The target was a bacterial THAP4-like heme-binding beta-barrel domain-containing protein.

Target sequence: MKRAINLLALVLLLAAPPLTQAQQGLPATAAPKEAAQFDFLIGQWEVELSPKVNGLAAMIHGTPRLQGSWKAWRAFDGYGIDDELRVFDGSGNPVSLSHAQRIYDGKTQRWLINSLDVYRARFSAASAQWQNGEMRLNGTGSTNEGKPMLTRSRFYEITPERFRMQQDRSLDNGASWDEAVLTITAKRIAAKAPR

Starting minibinder: MRRRLSEAEIERLARLLLNNDEAAIRAFFDEFGLSDEDLDIVLEFQEETDAYYADLAERRRLAGEDDEEALRDEQRASFEKFLRIIFR

Modelled complex:
């Protein structure tokens, strides 16, 4: 019978320390320690973006300066990060909204990155490696006209409060590269308390 | 050397660029004796400007603006401004 005095004793026995999640619910594997290589991006960032405008159009249209908000957080059981980059022009028009999943693959010792361009409904993929204090990416994408392109990028000058990014582009499958078609300067902003 | 065009001739060429009438653009260049080098410059600017205004149109649409005629007028004015620099 399981009622009167046994209920009080049962409560005291159930006060034994609960088993930790690590003992009962976790998979047999743990995320590689290299998954911390993208930790510099975690948090919230105010960004300025400068697309390169070459040639004759710059004489008429000028060189745009874009503004944005970049936020990233630990995800995927510690294997990587999830992030969102939102960009506006100087008039306040939306320019882009992208979302990326970045995970570390211990077997290849590379990052695998999948990006969604929300407004253009387009997925793209990249791989990355951490080298000499920089994160270096190689990826694919498309122009606004839908032509395929290759990208290569690097996150550099990384500190707890700031970083920079440069993206280069190839429209001829890597035979030639247009360098610094986009540059980004990021400043960390304080995280708001969650509510 | 580069031939001067009148304001009316510039406005005519800008409309051809706006409408992307490549055969008429080439015929215009032949009619006024304009060089193949100038044609390459003008077509490069056309391509760059078409891309700029396609992107701007998308951004304005995302912001809830829907004035395609105003945007085409802006694009035509950009062609005219460029052509005045080249052929005035």
């Amino acid at each position: 019978m399981k009622r009167a005095i046994n209920l009080l004793a049962l409560v005291l026995l159930l006060a034994a320390p609960p088993l930790t999640q690590a003992q009962q619910g976790l998979p047999a594997t743990a995320a590689p320690k290299e998954a911390a290589q993208f930790d510099f991006l975690i948090g919230q960032w105010e960004v300025e973006l400068s697309p390169k405008v070459n040639g004759l159009a710059a004489m008429i249209h000028g060189t745009p300066r874009l503004q944005g908000s970049w936020k990233a957080w630990r995800a995927f059981d510690g294997y990587g990060i999830d992030d969102e980059l939102r960009v506006f022009d100087g008039s306040g028009n939306p320019v882009s909204l992208s979302h990326a999943q970045r995970i570390y693959d211990g077997k290849t010792q590379r990052w695998l990155i999948n990006s969604l361009d929300v407004y253009r409904a387009r997925f793209s993929a990249a791989s990355a490696q951490w080298q000499n204090g920089e994160m270096r990416l190689n990826g694919t994408g498309s122009t606004n006209e839908g032509k395929p392109m290759l990208t290569r990028s690097r996150f550099y000058e990384i500190t707890p409060e700031r970083f920079r990014m440069q993206q280069d582009r190839s429209l001829d499958n890597g035979a030639s590269w247009d360098e610094a078609v986009l540059t980004i300067t990021a400043k960390r902003i304080a995280a708001k308390a969650p509510r | 050397m580069r031939r001067r065009l009148s304001e009316a001739e510039i406005e005519r060429l800008a409309r051809l660029l706006l409408n992307n009438d490549e055969a008429a653009i080439r015929a215009f260049f032949d009619e006024f004796g304009l060089s193949d080098e100038d044609l390459d410059i003008v077509l490069e600017f056309q391509e760059e400007t078409d891309a700029y205004y396609a992107d701007l149109a998308e951004r304005r649409r995302l912001a809830g603006e829907d004035d395609e005629e105003a945007l085409r007028d802006e694009q035509r004015a950009s062609f005219e401004k460029f052509l005045r620099i080249i052929f005035r």

Every structure and outcome described here was predicted by a computer model, and none was measured.

## Trial 1: Ala24 and Glu68

The binder's Ala24 was mutated to Gly in helix 2, and its Glu68 to Pro in helix 4. Neither original residue had a stable contact with the target. Predicted binding was essentially unchanged, so the starting design remained the parent, the best design so far and the basis for the next trial.

The new residues also stayed out of the interface. Elsewhere, binder Glu44 and Glu48 gained hydrogen bonds to target Asn54, and binder Leu62 lost contact with target Pro94, with no net benefit.

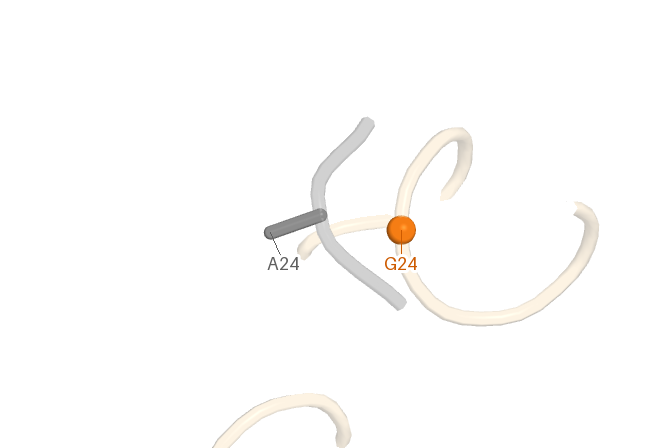
Ala24 to Gly, with the old side chain gray and the new one orange; target residues, blue in close-ups, are too distant to appear. Dashes in these pictures mark polar contacts in a single prediction; the discussion ignores those that don't recur across predictions.

## Trial 2: Glu58, Ala63 and Phe82

Glu58 to Asp and Ala63 to Ile in helix 3 were combined with Phe82 to Tyr in helix 4. In the parent, Glu58 formed a salt bridge with target Arg120, Ala63 rested against target Asn93, and Phe82 lay against target Leu56 and Ile60.

The variant ranked worse and was dropped. The model could not place it reliably on the target. A shorter acid, a bulkier side chain at 63 or an added hydroxyl could each have contributed.

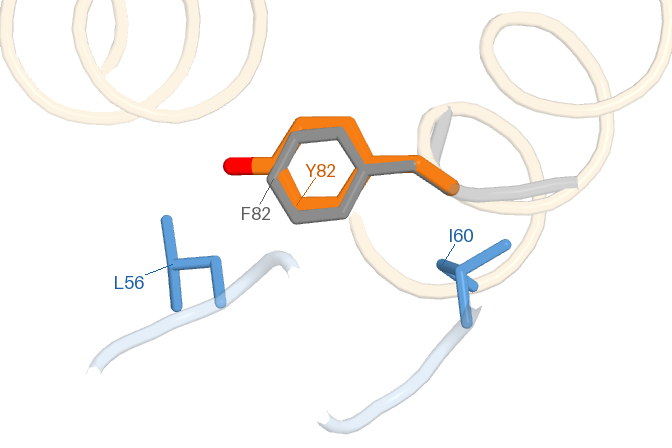
Phe82 to Tyr beside target Leu56 and Ile60, with the variant overlaid on the parent's pose.

## Trial 3: Phe82

Phe82 to Tyr was next made alone, at the same contact with target Leu56 and Ile60. It scored below the parent, which was kept.

The binding geometry was again uncertain. Tyrosine differs from phenylalanine only by a hydroxyl, so the likely cost was placing a polar group against aliphatic side chains that could offer it no hydrogen bond.

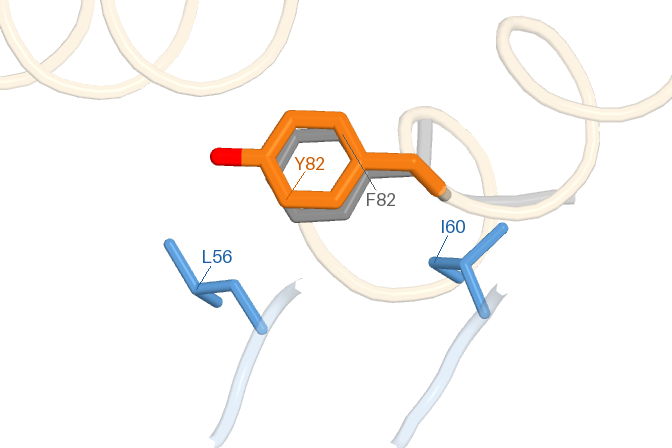
Phe82 to Tyr, with target Leu56 and Ile60.

## Trial 4: Tyr52

Tyr52 to Leu replaced a ring in binder helix 3 that leaned on target His61. Predicted binding was greatly reduced, and the mutation was discarded.

No dependable pose emerged. A flat aromatic ring can lie closely against a histidine, and the shorter, branched leucine probably could not reproduce that fit despite being hydrophobic.

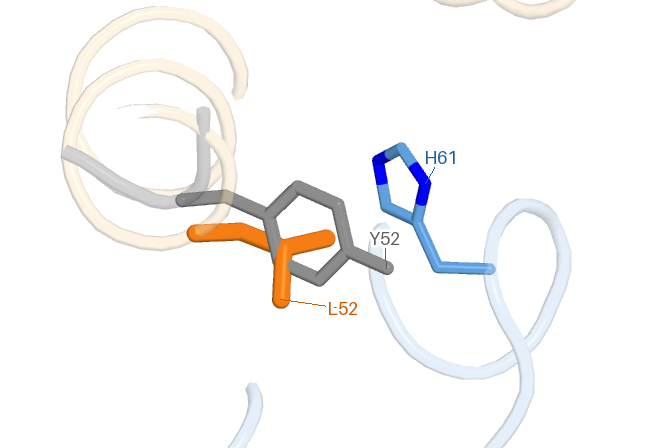
Tyr52 to Leu, with target His61.

## Trial 5: Glu58, Leu62 and Ile85

This trial introduced Glu58 to Trp and Leu62 to Trp in helix 3, and Ile85 to Phe in helix 4. Glu58 had paired with target Arg120, Leu62 had contacted target Pro94 and Tyr119, and Ile85 had touched target Met59.

The design ranked far worse and was set aside. It had no reliable pose to inspect. Tryptophan could not preserve the salt bridge, and the larger rings may have crowded the interface, but these effects were not separated.

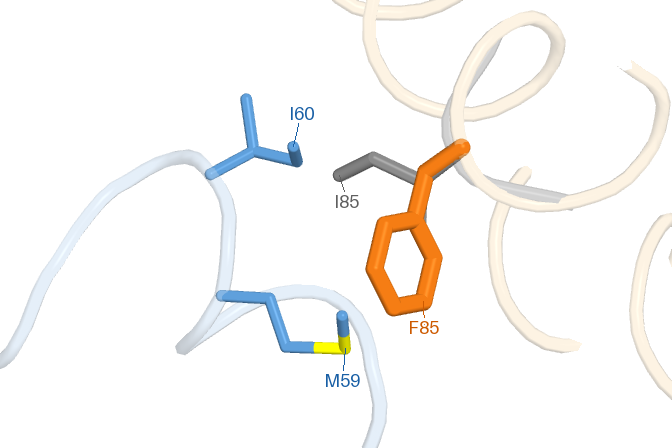
Ile85 to Phe near target Met59 and Ile60, overlaid on the parent's pose.

## Trial 6: Glu48, Arg59 and Lys81

The mutations were Glu48 to Thr and Arg59 to His in helix 3, and Lys81 to Val in helix 4. Glu48 had hydrogen-bonded to the target backbone at Leu56 and Ala57. Arg59 had formed a salt bridge with target Asp89 and touched target Val95, while Lys81 had lain against target Ile60.

This variant scored far below the parent and was not kept. Its placement was uncertain, but every mutation shortened a contacting side chain, so lost reach and lost charge pairing were plausible causes.

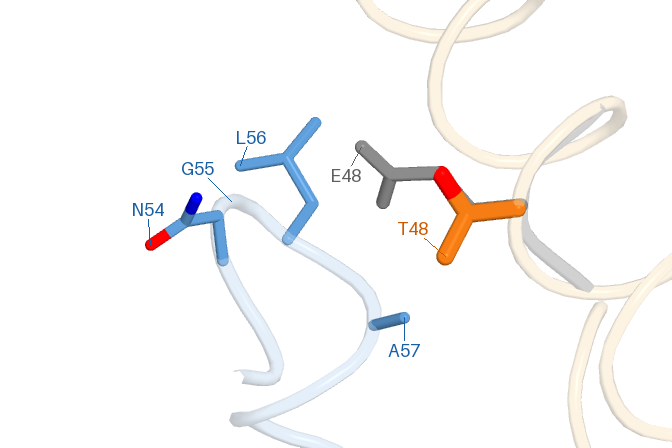
Glu48 to Thr near target Asn54, Gly55, Leu56 and Ala57, overlaid on the parent's pose.

## Trial 7: Leu62

Leu62 to Phe changed the helix 3 residue facing target Pro94 and Tyr119. Predicted binding improved, and the variant became the parent.

Phe62 kept both contacts and also reached target Arg120. Binder Arg60 gained a hydrogen bond to target Asn93, while binder Thr49 exchanged its hydrogen bond to target His61 for a packing contact. Proline, tyrosine and arginine all offer surfaces that suit an aromatic ring. That may have helped in this design, although the shifts elsewhere could also have mattered.

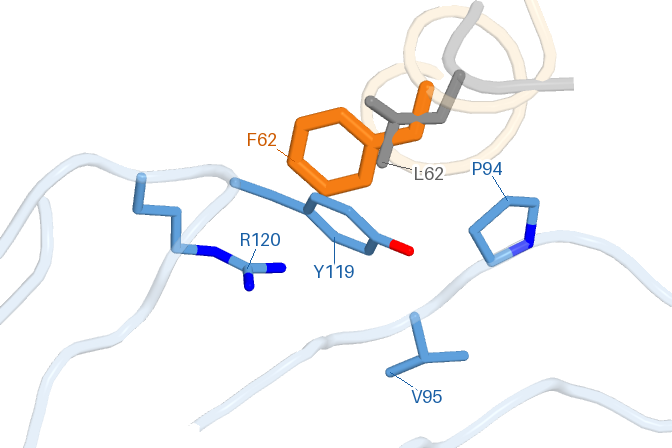
Leu62 to Phe, with target Pro94, Val95, Tyr119 and Arg120.

## Trial 8: Leu18, Thr49 and Phe62

Leu18 to Val in helix 1 accompanied Thr49 to Glu and Phe62 to Gly in helix 3. Leu18 had no lasting target contact, Thr49 touched target His61, and Phe62 covered target Pro94, Tyr119 and Arg120. The result ranked far worse, leaving the parent in place.

Val18 stayed off the target, and Glu49 hydrogen-bonded to target His61, but Gly62 only grazed target Tyr119. Although binder Ala63 now met that tyrosine, binder Arg59 lost its salt bridge to target Asp89, and binder Arg60 its hydrogen bond to target Asn93. Removing the side chain at 62 probably loosened this region, though that mutation was not tested alone.

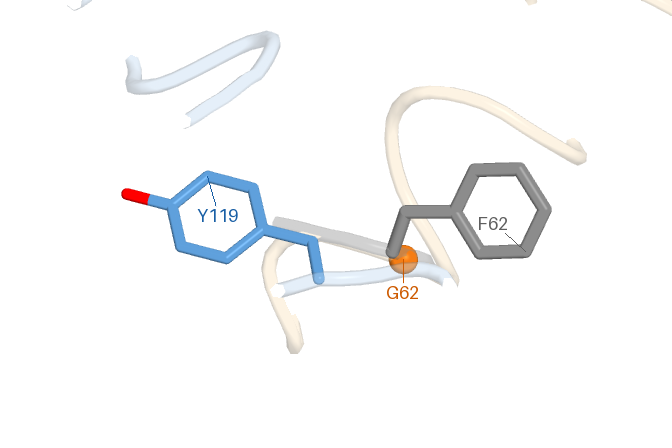
Phe62 to Gly beside target Tyr119, with the parent overlaid on the variant's pose.

## Trial 9: Phe62 and Ala63

Phe62 to His was paired with Ala63 to Leu. In the parent, both positions touched target Pro94, and Phe62 also met target Tyr119 and Arg120. Predicted binding was sharply reduced, and neither mutation was retained.

The model found no convincing arrangement for the complex. Histidine may have been too polar for this patch, or leucine too large for the space that alanine had occupied.

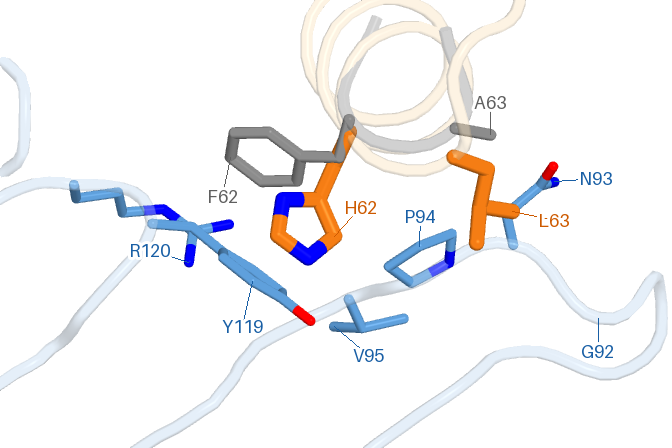
Phe62 to His and Ala63 to Leu near target Asn93, Pro94, Tyr119 and Arg120, overlaid on the parent's pose.

## Trial 10: Leu17, Glu44 and Glu65

The binder received Leu17 to Gly in helix 1, Glu44 to Gln in helix 3 and Glu65 to Lys in a loop. Of the original residues, only Glu44 consistently touched the target, at Leu56. The variant scored above the parent, and all three mutations were carried forward.

Gln44 still lay against target Leu56, Lys65 brushed target Asn93, and Gly17 made no stable contact. Binder Thr49 returned to hydrogen bonding with target His61, and binder Glu48 lost its packing against target Ala57. These small changes did not clearly explain the gain.

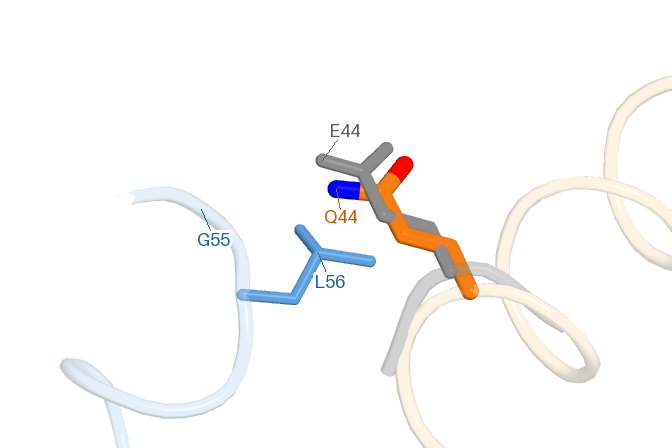
Glu44 to Gln, with target Gly55 and Leu56.

## Trial 11: Leu18 and Tyr53

Leu18 to Val, outside the interface, was combined with Tyr53 to Glu, which replaced a helix 3 ring resting on target His61. The design ranked worse and was dropped.

Val18 again had no steady partner on the target, and Glu53 made only a marginal contact with target His61. Lost aromatic packing was the likelier cause, although an effect of Val18 on the binder's fold could not be excluded.

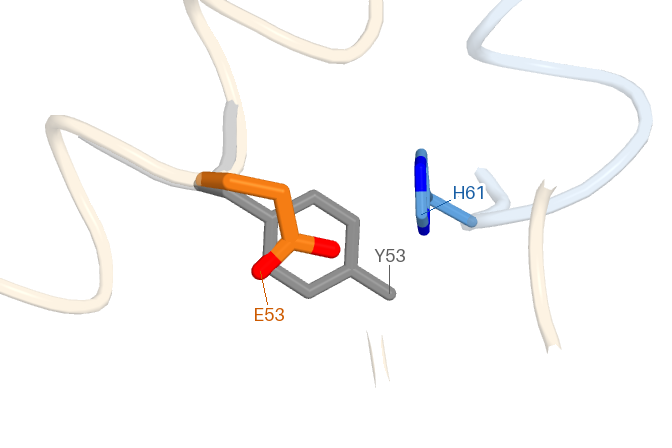
Tyr53 to Glu, with target His61.

## Trial 12: Tyr53 and Glu58

Tyr53 to Thr and Glu58 to Gly altered the ring beside target His61 and the acid paired with target Arg120. The variant scored far below the parent and was discarded.

It could not be positioned with confidence. The missing ring and salt bridge may both have mattered, and glycine, which tends to destabilize helices, may also have weakened helix 3.

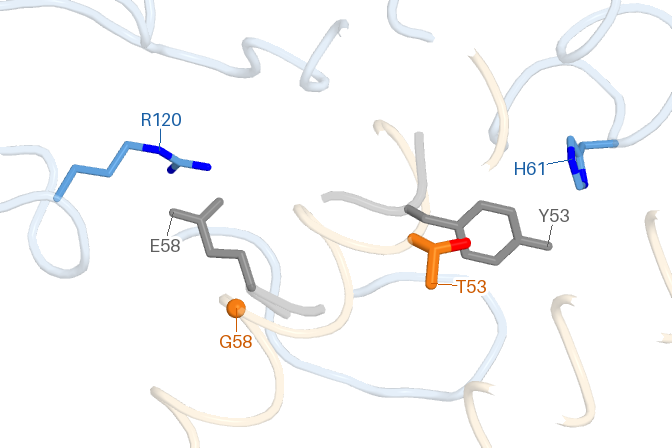
Tyr53 to Thr and Glu58 to Gly, with target His61 and Arg120.

## Trial 13: Thr49 and Glu80

Thr49 to Asn changed a hydrogen-bond partner of target His61, while Glu80 to Val changed a helix 4 residue with no persistent target contact. The pair ranked better, giving a new parent.

Asn49 kept the hydrogen bond, and Val80 remained outside the interface. The amide may have offered better bonding geometry, but the contacts were alike before and after, and neither mutation could be credited alone.

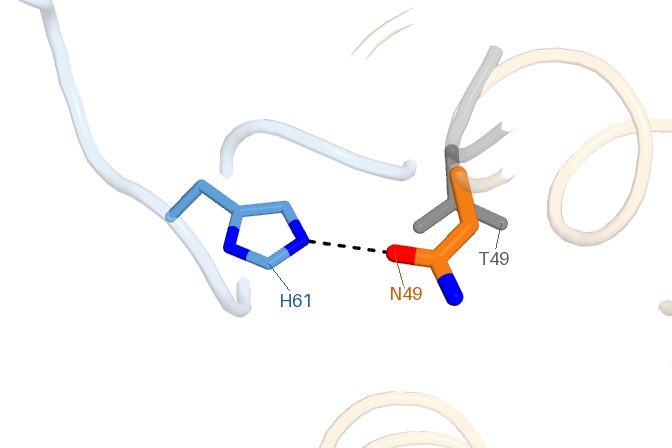
Thr49 to Asn, with target His61.

## Trial 14: Ser78

Ser78 to Thr added a methyl group to a helix 4 residue that only skimmed target Ile60 and His61. Predicted binding was reduced, so serine was kept.

Thr78 settled against target Ile60, and binder Glu48 and Arg59 gained contacts with target Leu56 and Pro94, respectively. However, binder Asn49 lost its hydrogen bond to target His61, and Arg59 its packing against target Asp89. The extra bulk may have nudged the interface enough to trade useful contacts for less useful ones.

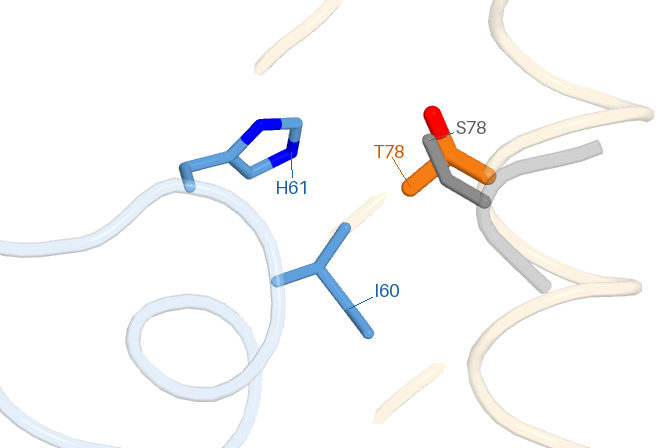
Ser78 to Thr, with target Ile60 and His61.

## Trial 15: Glu58, Arg59 and Ser78

Glu58 to Thr, Arg59 to Tyr and Ser78 to Trp were made together. Glu58 and Arg59 had formed salt bridges with target Arg120 and Asp89, respectively, and Ser78 had sat at the edge of target Ile60 and His61. The variant ranked far worse and was not carried forward.

No trustworthy pose was obtained. Neutral replacements could sustain neither salt bridge, and tryptophan may have crowded a position where even threonine had been unfavorable.

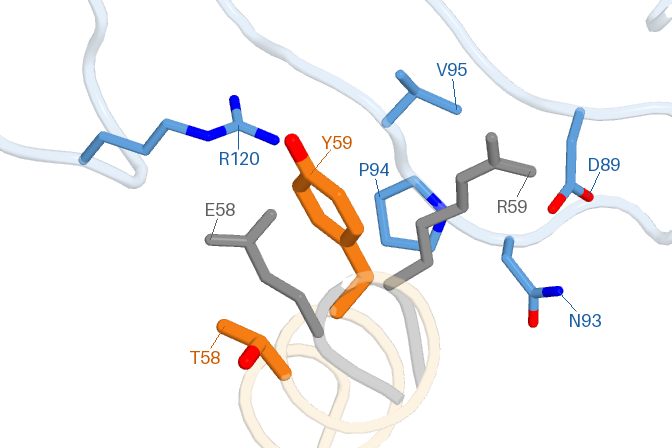
Glu58 to Thr and Arg59 to Tyr near target Asp89, Val95 and Arg120, overlaid on the parent's pose.

## Trial 16: Tyr52, Tyr53 and Arg60

This trial combined Tyr52 to His, Tyr53 to Gln and Arg60 to Lys in helix 3. Both tyrosines had contacted target His61, and Arg60 had hydrogen-bonded to target Asn93. The design scored below the parent, which stayed in place.

His52 touched target His61 and hydrogen-bonded to it, but Gln53 had no stable contact. Lys60 lay against target Asn93 without a hydrogen bond. The losses at 53 and 60 may have outweighed the new bond at 52.

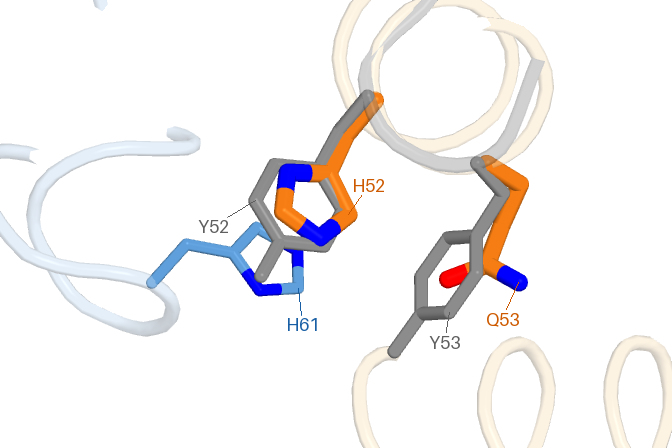
Tyr52 to His and Tyr53 to Gln, with target His61.

## Trial 17: Phe62

Phe62 to Leu restored the starting residue where the ring had met target Pro94, Tyr119 and Arg120. Predicted binding was about unchanged, and the parent kept phenylalanine.

Leu62 contacted target Pro94 and Tyr119 but no longer reached target Arg120. The advantage of phenylalanine in trial 7 therefore seemed to depend on the rest of the binder, and the extra contact appeared dispensable here.

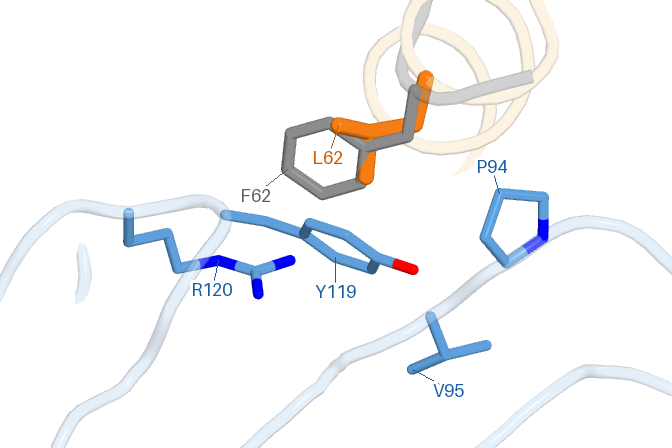
Phe62 to Leu, with target Pro94, Val95, Tyr119 and Arg120.

## The resulting design

The best design came from trial 13. It ranked far better than the start and had a confidently predicted interface. It carried Leu17 to Gly, Glu44 to Gln, Thr49 to Asn, Leu62 to Phe, Glu65 to Lys and Glu80 to Val.

Final sequence: MRRRLSEAEIERLARLGLNNDEAAIRAFFDEFGLSDEDLDIVLQFQEENDAYYADLAERRRFAGKDDEEALRDEQRASFVKFLRIIFR

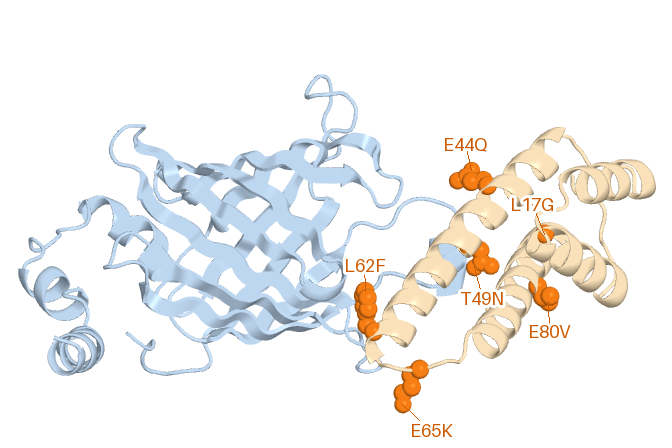
The final complex, with the target pale blue, the binder pale orange and side chains that differ from the start as orange spheres.

## What the predictions favored

Binder helices 3 and 4 carried the interface. Around target Leu56, Met59 and Ile60, the favored design supplied nonpolar side chains through Ile41, Phe45, Phe82 and Ile85, while its Glu48 hydrogen-bonded to the nearby target backbone. Positions 41 and 45 were never varied, so their roles rested on modelled contacts alone. Around target His61, the predictions favored tyrosines at binder positions 52 and 53, a hydrogen-bonding residue such as Asn at 49, and a small serine at 78.

Farther along helix 3, they favored a sizeable hydrophobic residue at 62, Phe or, in the final context, Leu, against target Pro94 and Tyr119. Binder Glu58 and Arg59 complemented the charges of target Arg120 and Asp89, and binder Arg60 hydrogen-bonded to target Asn93.

The clearest things to avoid, each shown by a single mutation, were leucine in place of the ring at binder position 52, a hydroxyl on the ring at 82 and added bulk at 78. Combined mutations also argued, less directly, against shortening Glu48 or Lys81, removing the ring at 53, giving up either salt bridge, placing Gly, His or Trp at 62, and enlarging Ala63.